A phenylalanine on a strand of the target, next to a glutamate, lies at the site studied here, which also includes a tryptophan and a proline-bearing loop. The target is a DUF4926 domain-containing protein from an unclassified Mycobacterium, and the sequence used may be one domain of it.

Target sequence: MTKGTGLRPQEFDVVQLLRPLPEHDLPAGARGTVVMEYTKYPRQNGRPAYEVEFSDADGVTLALVTLVEDDVDVVWRPVEEK

Starting sequence of the helical, 71-residue minibinder: SEEEEIEANAKMLARASRGYFGGREALLNMSDEEFEEKVEKFKKRFRKRYHGKRAELILEKAVEFLREERQ

Predicted complex (target, then binder):
């Protein structure tokens, strides 16, 4: 799956996975919500990371996963930039 | 229309934000006191990120949808 929008994730974005996460039974294309942004991880070469909550149709949390920008694509944002 | 866009974004924001409230079941079962506390924290975080009249309308309508879900 290739990156669609090119937007950097931010809190409140809906994102989709660009790769599967088999440890969480999540396929590529699974949608989640960014619930937190991290500026740096010391052991991740300072790359931004994001806490993403993946839920089923009823909003029941399936997984809460820390991901980097390259793992996800932004598919929806609450308010457009000016 | 702008009103339709605000409503659509508010519905999506409400659905996407159930995790801030612990998911649908937690949202439905928490006390009114806990709900309002989480609403205030949610609003505070959203307002740090998004400013202006459109953002405020989307936020307030999203909170209305979350309250309606509890009814």
């Amino acid at each position: 799956m290739t990156k669609g929008t090119g937007l950097r994730p931010q809190e409140f974005d809906v994102v989709q996975l660009l790769r599967p996460l088999p440890e969480h039974d999540l396929p590529a294309g699974a949608r989640g919500t960014v619930v937190m942004e991290y500026t740096k991880y010391p052991r991740q070469n300072g790359r931004p990371a994001y806490e993403v909550e993946f839920s089923d149709a009823d909003g029941v949390t399936l997984a809460l996963v820390t991901l980097v920008e390259d793992d996800v694509d932004v598919v929806w944002r609450p308010v457009e930039e000016k | 229309s702008e009103e339709e866009e605000i409503e659509a974004n508010a519905k999506m924001l409400a659905r996407a934000s159930r995790g801030y409230f612990g998911g649908r079941e937690a949202l439905l079962n928490m006390s009114d006191e806990e709900f309002e506390e989480k609403v205030e924290k949610f609003k505070k975080r959203f307002r740090k990120r998004y400013h202006g009249k459109r953002a405020e309308l989307i936020l307030e309508k999203a909170v209305e949808f979350l309250r309606e879900e509890r009814q």

All structures and binding effects described here are computed, not measured.

At the start, the binder's first helix meets target Trp76, Pro78 and Thr33, while its Tyr20, Phe42, Phe46 and Tyr50 gather around target Phe12. Every substitution is made in the binder, and each variant is compared with the parent sequence, meaning the best design up to that point.

Changing arginine 18 to glutamine and phenylalanine 42 to methionine weakens the modelled interaction. On the first helix, Gln18 trades the arginine's hydrogen bond to the target Asp58 backbone for bonds to target Glu53 and the Gly59 backbone. Met42, on the third helix, still touches target Phe12. Contacts shift elsewhere too, with binder Tyr50 leaving that ring, so neither substitution can be singled out.

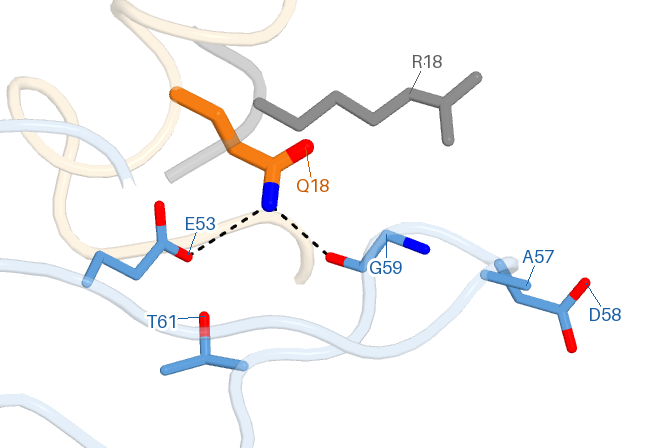
Arginine 18 to glutamine near target Glu53, Asp58 and Gly59, with the old side chain in gray, the new one in orange and target residues in blue. Dashes in these pictures mark polar contacts in a single prediction; the text follows the consensus of the predictions, so the two can differ.

With asparagine 9 to phenylalanine and serine 17 to threonine, the modelled interaction is about the same. Binder Phe9 lies against target Trp76 and Pro78 but cannot make the asparagine's hydrogen bonds to them, while Thr17 reaches target Phe12. Added nonpolar contact may offset the lost bonds. The parent sequence stays.

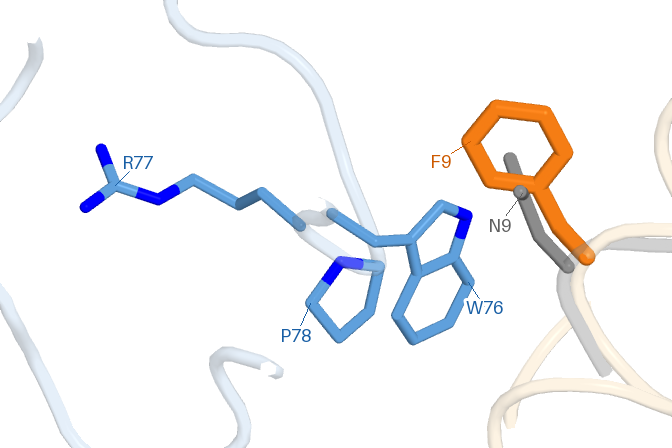
Asparagine 9 to phenylalanine beside target Trp76, Arg77 and Pro78.

Substituting tyrosine 20 to arginine makes the modelled interaction stronger. At this first-helix position, a hydrogen bond to target Glu11 becomes a salt bridge, and contact with target Phe12 persists although that with Val35 goes. Arginine probably suits the spot because it offers a positive charge to the carboxylate and a long, flat-ended side chain to the ring. Arg20 is carried forward.

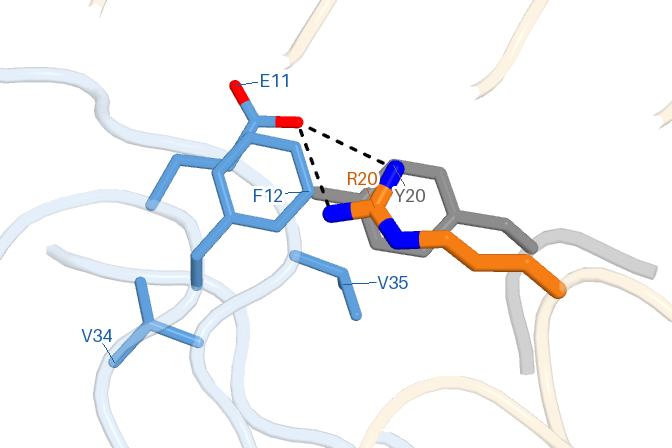
Tyrosine 20 to arginine beside target Glu11, Phe12 and Val35.

The variant with arginine 20 to phenylalanine and phenylalanine 46 to histidine has a far weaker modelled interaction. It cannot be placed reliably on the target, so its contacts are unknown. Phenylalanine cannot form the salt bridge to target Glu11, and histidine is more polar than the third-helix ring that lay against target Phe12 and Pro78. Either change could be responsible.

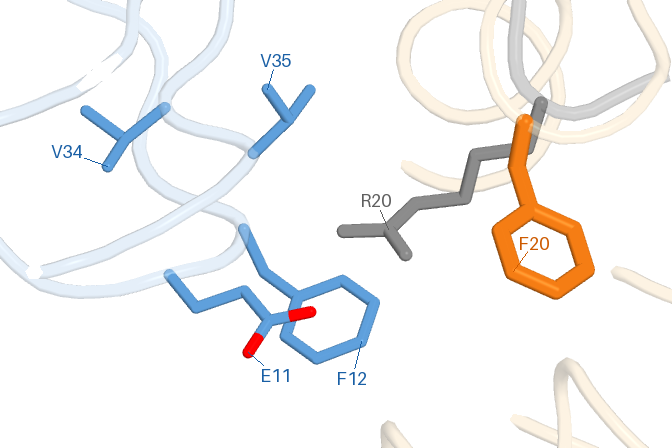
Arginine 20 to phenylalanine near target Glu11 and Phe12, with the variant laid onto the earlier design's pose.

On changing alanine 55 to methionine, the modelled interaction becomes much weaker. This fourth-helix residue keeps its contact with target Val79 and now reaches Pro78, but binder Asn9 loses its hydrogen bond to that proline's backbone. The larger side chain may crowd the target loop, in which case extra contact comes at the expense of fit.

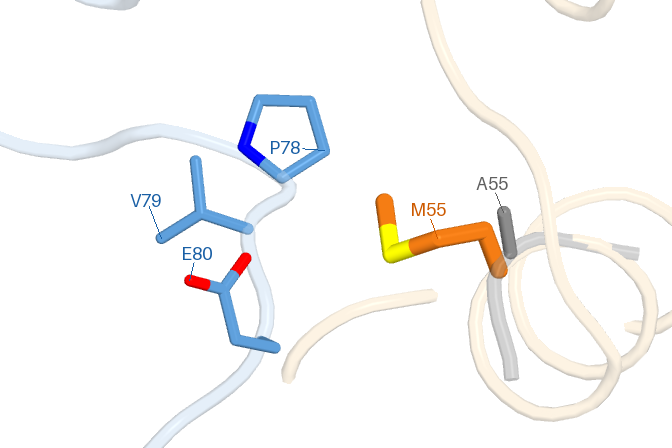
Alanine 55 to methionine beside target Pro78, Val79 and Glu80.

Together, methionine 12 to tyrosine, leucine 13 to glutamine and arginine 18 to lysine greatly weaken the modelled interaction. The binder shifts: its Tyr12 extends from target Trp76 to Val14 and Arg31, its Gln13 leaves target Pro78 to bond with the Phe12 backbone, and its Lys18 moves to target Glu53 and Thr61. Binder Asn9 and Ala16 lose their hydrogen bonds, and the new contacts apparently do not compensate.

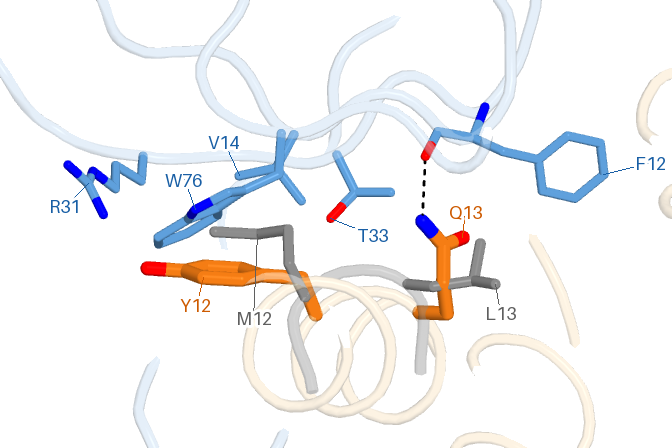
Methionine 12 to tyrosine and leucine 13 to glutamine near target Phe12, Val14 and Trp76, with the old binder laid onto the new pose.

Pairing arginine 20 to glutamate with arginine 45 to isoleucine leaves the modelled interaction far weaker. Both arginines formed salt bridges with target Glu11. Binder Glu20 now only grazes target Val35, and Ile45, on the third helix, rests against target Phe12. An acidic residue of the target thus loses its positive partners and gains a like-charged neighbour, a plausible cause of the decline.

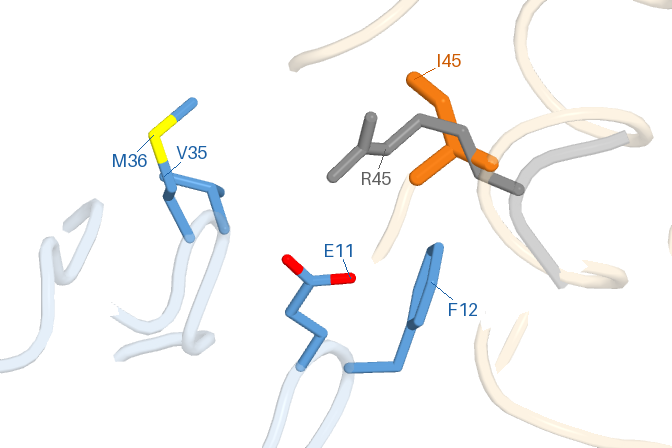
Arginine 45 to isoleucine beside target Glu11 and Phe12.

After asparagine 9 to tyrosine and phenylalanine 46 to glutamine, the modelled interaction is much weaker, and no dependable binding arrangement emerges. An aromatic ring at binder position 9 was tolerated in an earlier variant. Suspicion therefore falls more on removing the nonpolar Phe46 from target Phe12 and Pro78, though this pair cannot establish it.

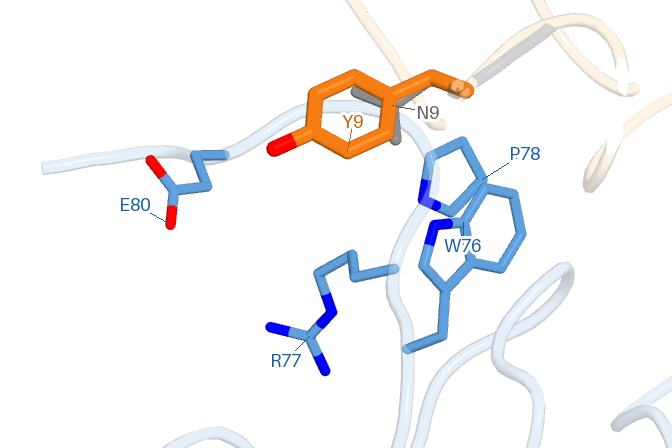
Asparagine 9 to tyrosine near target Trp76 and Pro78, with the variant laid onto the earlier design's pose.

Combining arginine 15 to aspartate with arginine 49 to lysine strengthens the modelled interaction. Binder position 15 has no lasting target contact in either form. On the third helix, Lys49 keeps the salt bridge to target Glu37 and still lies against Gln10, but loses the hydrogen bond to it. These contacts do not explain the gain. Both substitutions enter the parent sequence.

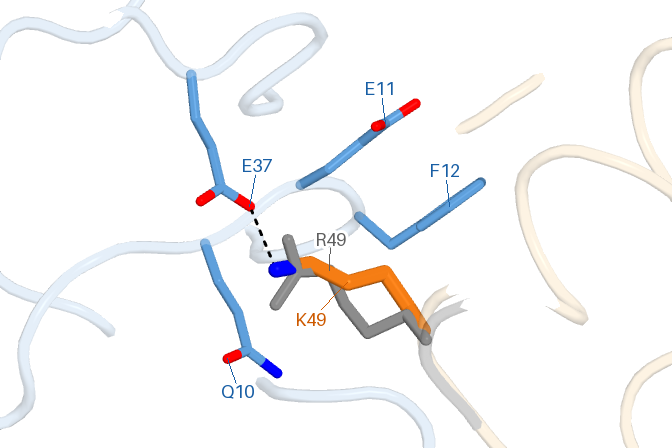
Arginine 49 to lysine beside target Gln10, Glu11 and Glu37.

A variant carrying only arginine 45 to valine shows a far weaker modelled interaction. Valine still touches target Phe12, but the salt bridge to target Glu11 is gone. As with isoleucine, nonpolar contact seems a poor exchange for the charge, and here the loss occurs even with binder Arg20 in place.

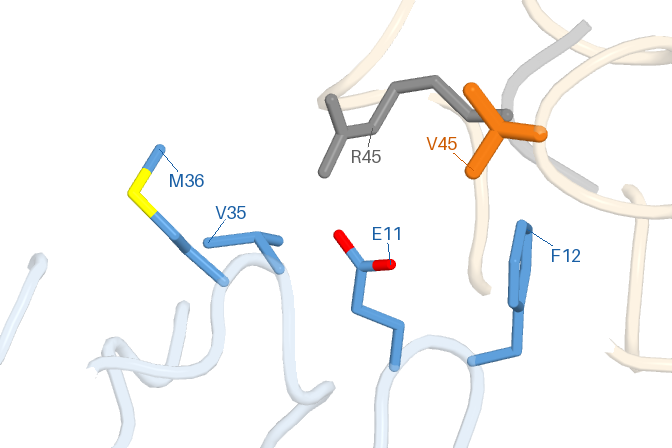
Arginine 45 to valine beside target Glu11 and Phe12.

Changing serine 17 to asparagine leaves the modelled interaction essentially unchanged. The serine had no stable contact, and the asparagine merely brushes target Phe12 and Thr33, while binder Leu13 picks up target Pro78. Position 17 appears to lie at the margin of the interface. The substitution is not kept at this stage.

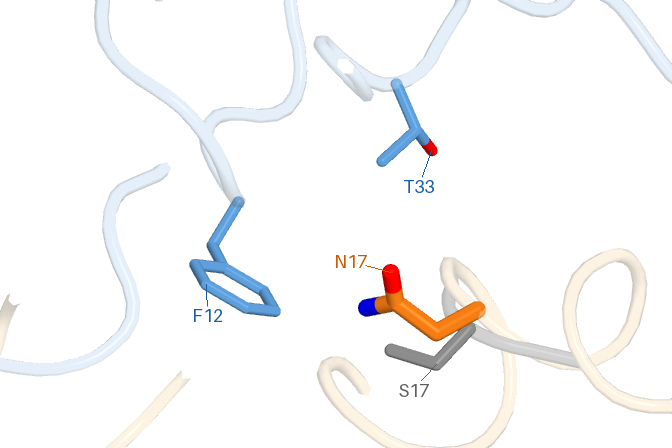
Serine 17 to asparagine near target Phe12 and Thr33.

With methionine 12 to glutamine and serine 17 to asparagine, the modelled interaction holds roughly level. Binder Gln12 lies against target Trp76 as the methionine did, and Asn17 again makes only a glancing contact. A polar side chain of similar length seems able to cover the indole equally well. The parent sequence is retained.

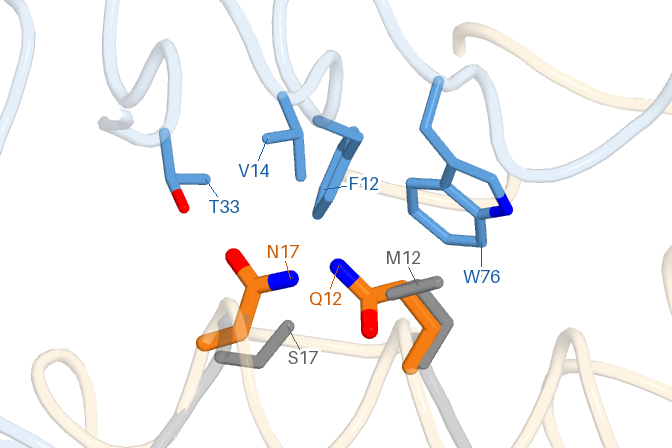
Methionine 12 to glutamine and serine 17 to asparagine near target Phe12, Thr33 and Trp76.

Methionine 12 to alanine together with arginine 20 to tyrosine gives a much weaker modelled interaction. Binder Ala12 still touches target Trp76, though with less surface to offer. Tyr20 regains target Val35 but returns to a hydrogen bond with Glu11, and binder Arg18 and Arg24 lose contacts with the target's Asp58–Gly59 loop. The result agrees with the earlier preference for arginine, although the alanine may contribute.

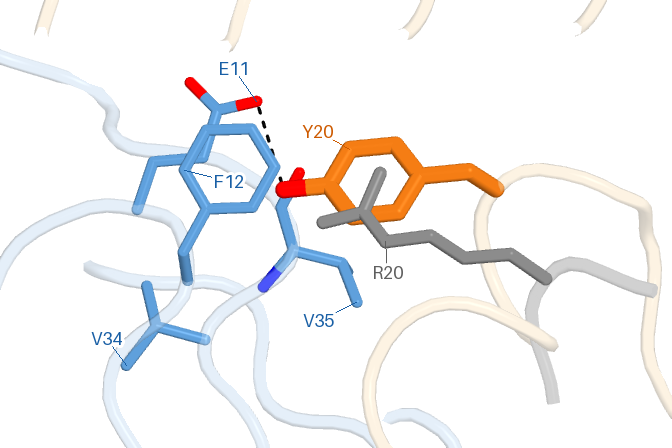
Arginine 20 to tyrosine beside target Glu11, Phe12 and Val35.

When arginine 20 to lysine accompanies tyrosine 50 to tryptophan, the modelled interaction gets weaker. Binder Lys20 preserves the salt bridge to target Glu11 and the contact with Phe12. Trp50, in a binder loop, adds contact with target Arg77 but lacks the tyrosine's hydrogen bond to target Gln10. That missing bond may matter, as may lysine's smaller surface against the ring.

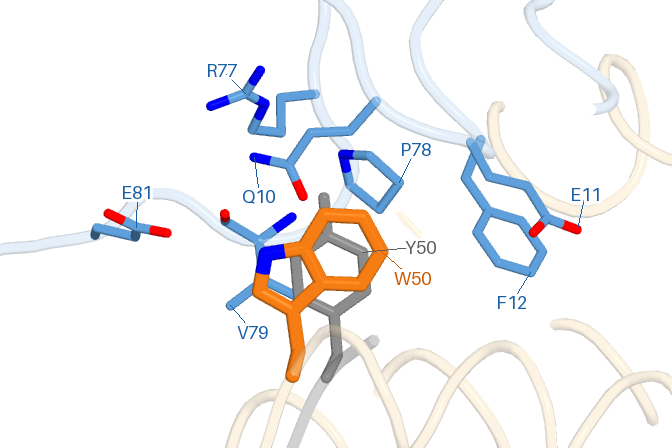
Tyrosine 50 to tryptophan among target Gln10, Phe12, Arg77, Pro78 and Val79.

Introducing alanine 16 to asparagine, phenylalanine 46 to tyrosine and alanine 55 to glycine weakens the modelled interaction sharply. The position of the binder becomes uncertain. The substitutions add bulk where the binder backbone bonded to target Thr33, put a hydroxyl near target Phe12 and Pro78, and remove the methyl group that touched target Val79. Their effects cannot be separated.

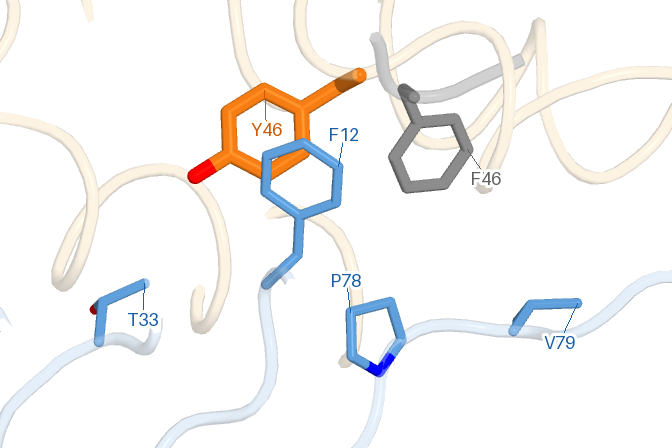
Phenylalanine 46 to tyrosine near target Phe12, Pro78 and Val79.

With methionine 12 to glutamine, serine 17 to asparagine and leucine 28 to lysine, the modelled interaction grows stronger. Binder Gln12 and Asn17 sit as they did earlier, and Leu13 gains contact with target Phe12 and Pro78. Since the first two substitutions were neutral together, Lys28 appears to make the difference in this background. It lies on the second helix without a persistent target contact, so its effect is probably indirect. All three are carried forward.

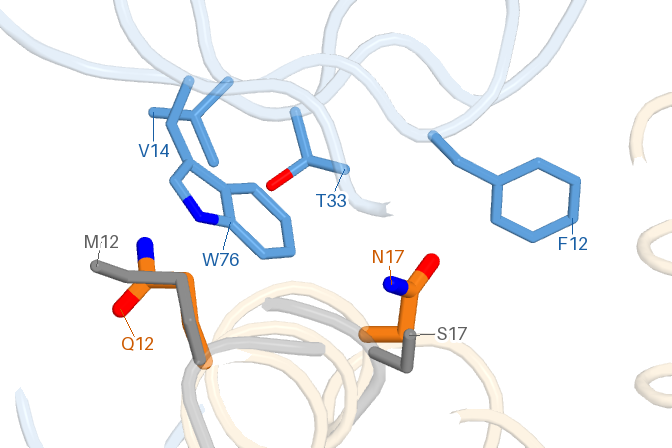
Methionine 12 to glutamine and serine 17 to asparagine beside target Phe12, Val14, Thr33 and Trp76.

Leucine 13 to valine plus arginine 24 to methionine makes the modelled interaction far weaker. The shorter binder Val13 keeps target Trp76 and Pro78 but no longer reaches Phe12. Met24, on the second helix, retains the backbone hydrogen bond with target Asp58 but not the salt bridge, and binder Asn9 loses its bond to target Trp76. Poorer packing and lost charge pairing may both count.

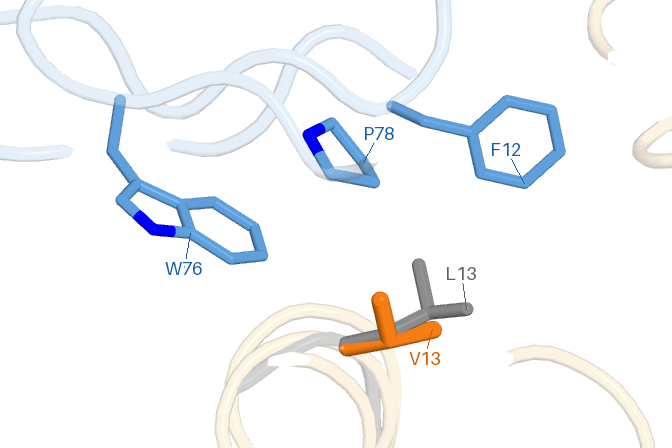
Leucine 13 to valine among target Phe12, Trp76 and Pro78.

For glutamine 12 to aspartate, leucine 13 to lysine and asparagine 17 to glutamate, the modelled interaction is much weaker. No trustworthy complex is obtained. The substitutions put charges on the face of the first helix that met target Phe12, Trp76 and Pro78, and burying charge against these largely nonpolar rings is likely to be costly.

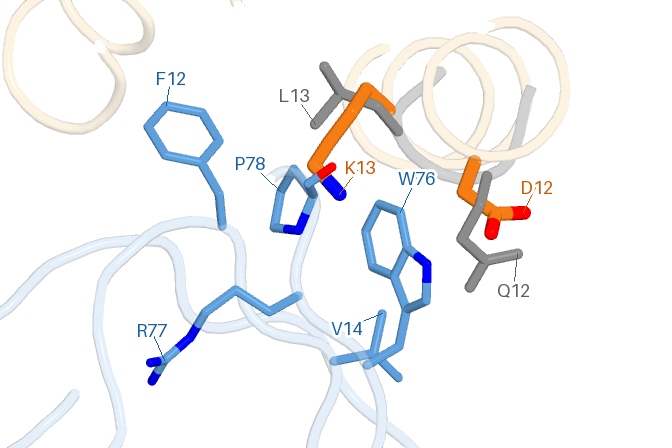
Leucine 13 to lysine and glutamine 12 to aspartate near target Phe12, Trp76 and Pro78, with the variant laid onto the earlier design's pose.

The best design overall carries methionine 12 to glutamine, arginine 15 to aspartate, serine 17 to asparagine, tyrosine 20 to arginine, leucine 28 to lysine and arginine 49 to lysine. Its modelled interaction is far stronger than that of the starting design, and its interface is predicted with confidence.

Final sequence: SEEEEIEANAKQLADANRGRFGGREALKNMSDEEFEEKVEKFKKRFRKKYHGKRAELILEKAVEFLREERQ

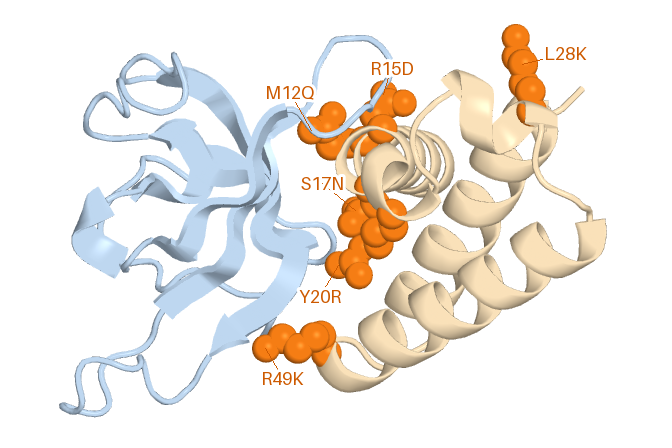
The whole final complex, with the target in pale blue, the binder in pale orange and side chains that differ from the start as orange spheres.

The predictions favor a binder that covers target Phe12 and Pro78 with nonpolar side chains and meets the surrounding carboxylates with positive ones. Binder Leu13, Phe42, Phe46 and Tyr50 supply the cover, with Tyr50 also hydrogen bonding to target Gln10. Every variant replacing Leu13 or Phe46 has a much weaker modelled interaction, though each carries other substitutions too. The clearest preferences are for arginine at binder positions 20 and 45, both paired with target Glu11, while binder Arg24 and Lys49 pair with target Asp58 and Glu37.

Along target Trp76, the models accept methionine or glutamine at binder position 12, and binder Asn9 provides hydrogen bonds, although phenylalanine was tolerated there in one pair. Alanine fits at binder position 16 against target Thr33 and at position 55 against target Val79. The predictions argue against removing positive charge near target Glu11, adding bulk at binder position 55 and, more tentatively, placing polar or charged groups at binder positions 13 and 46.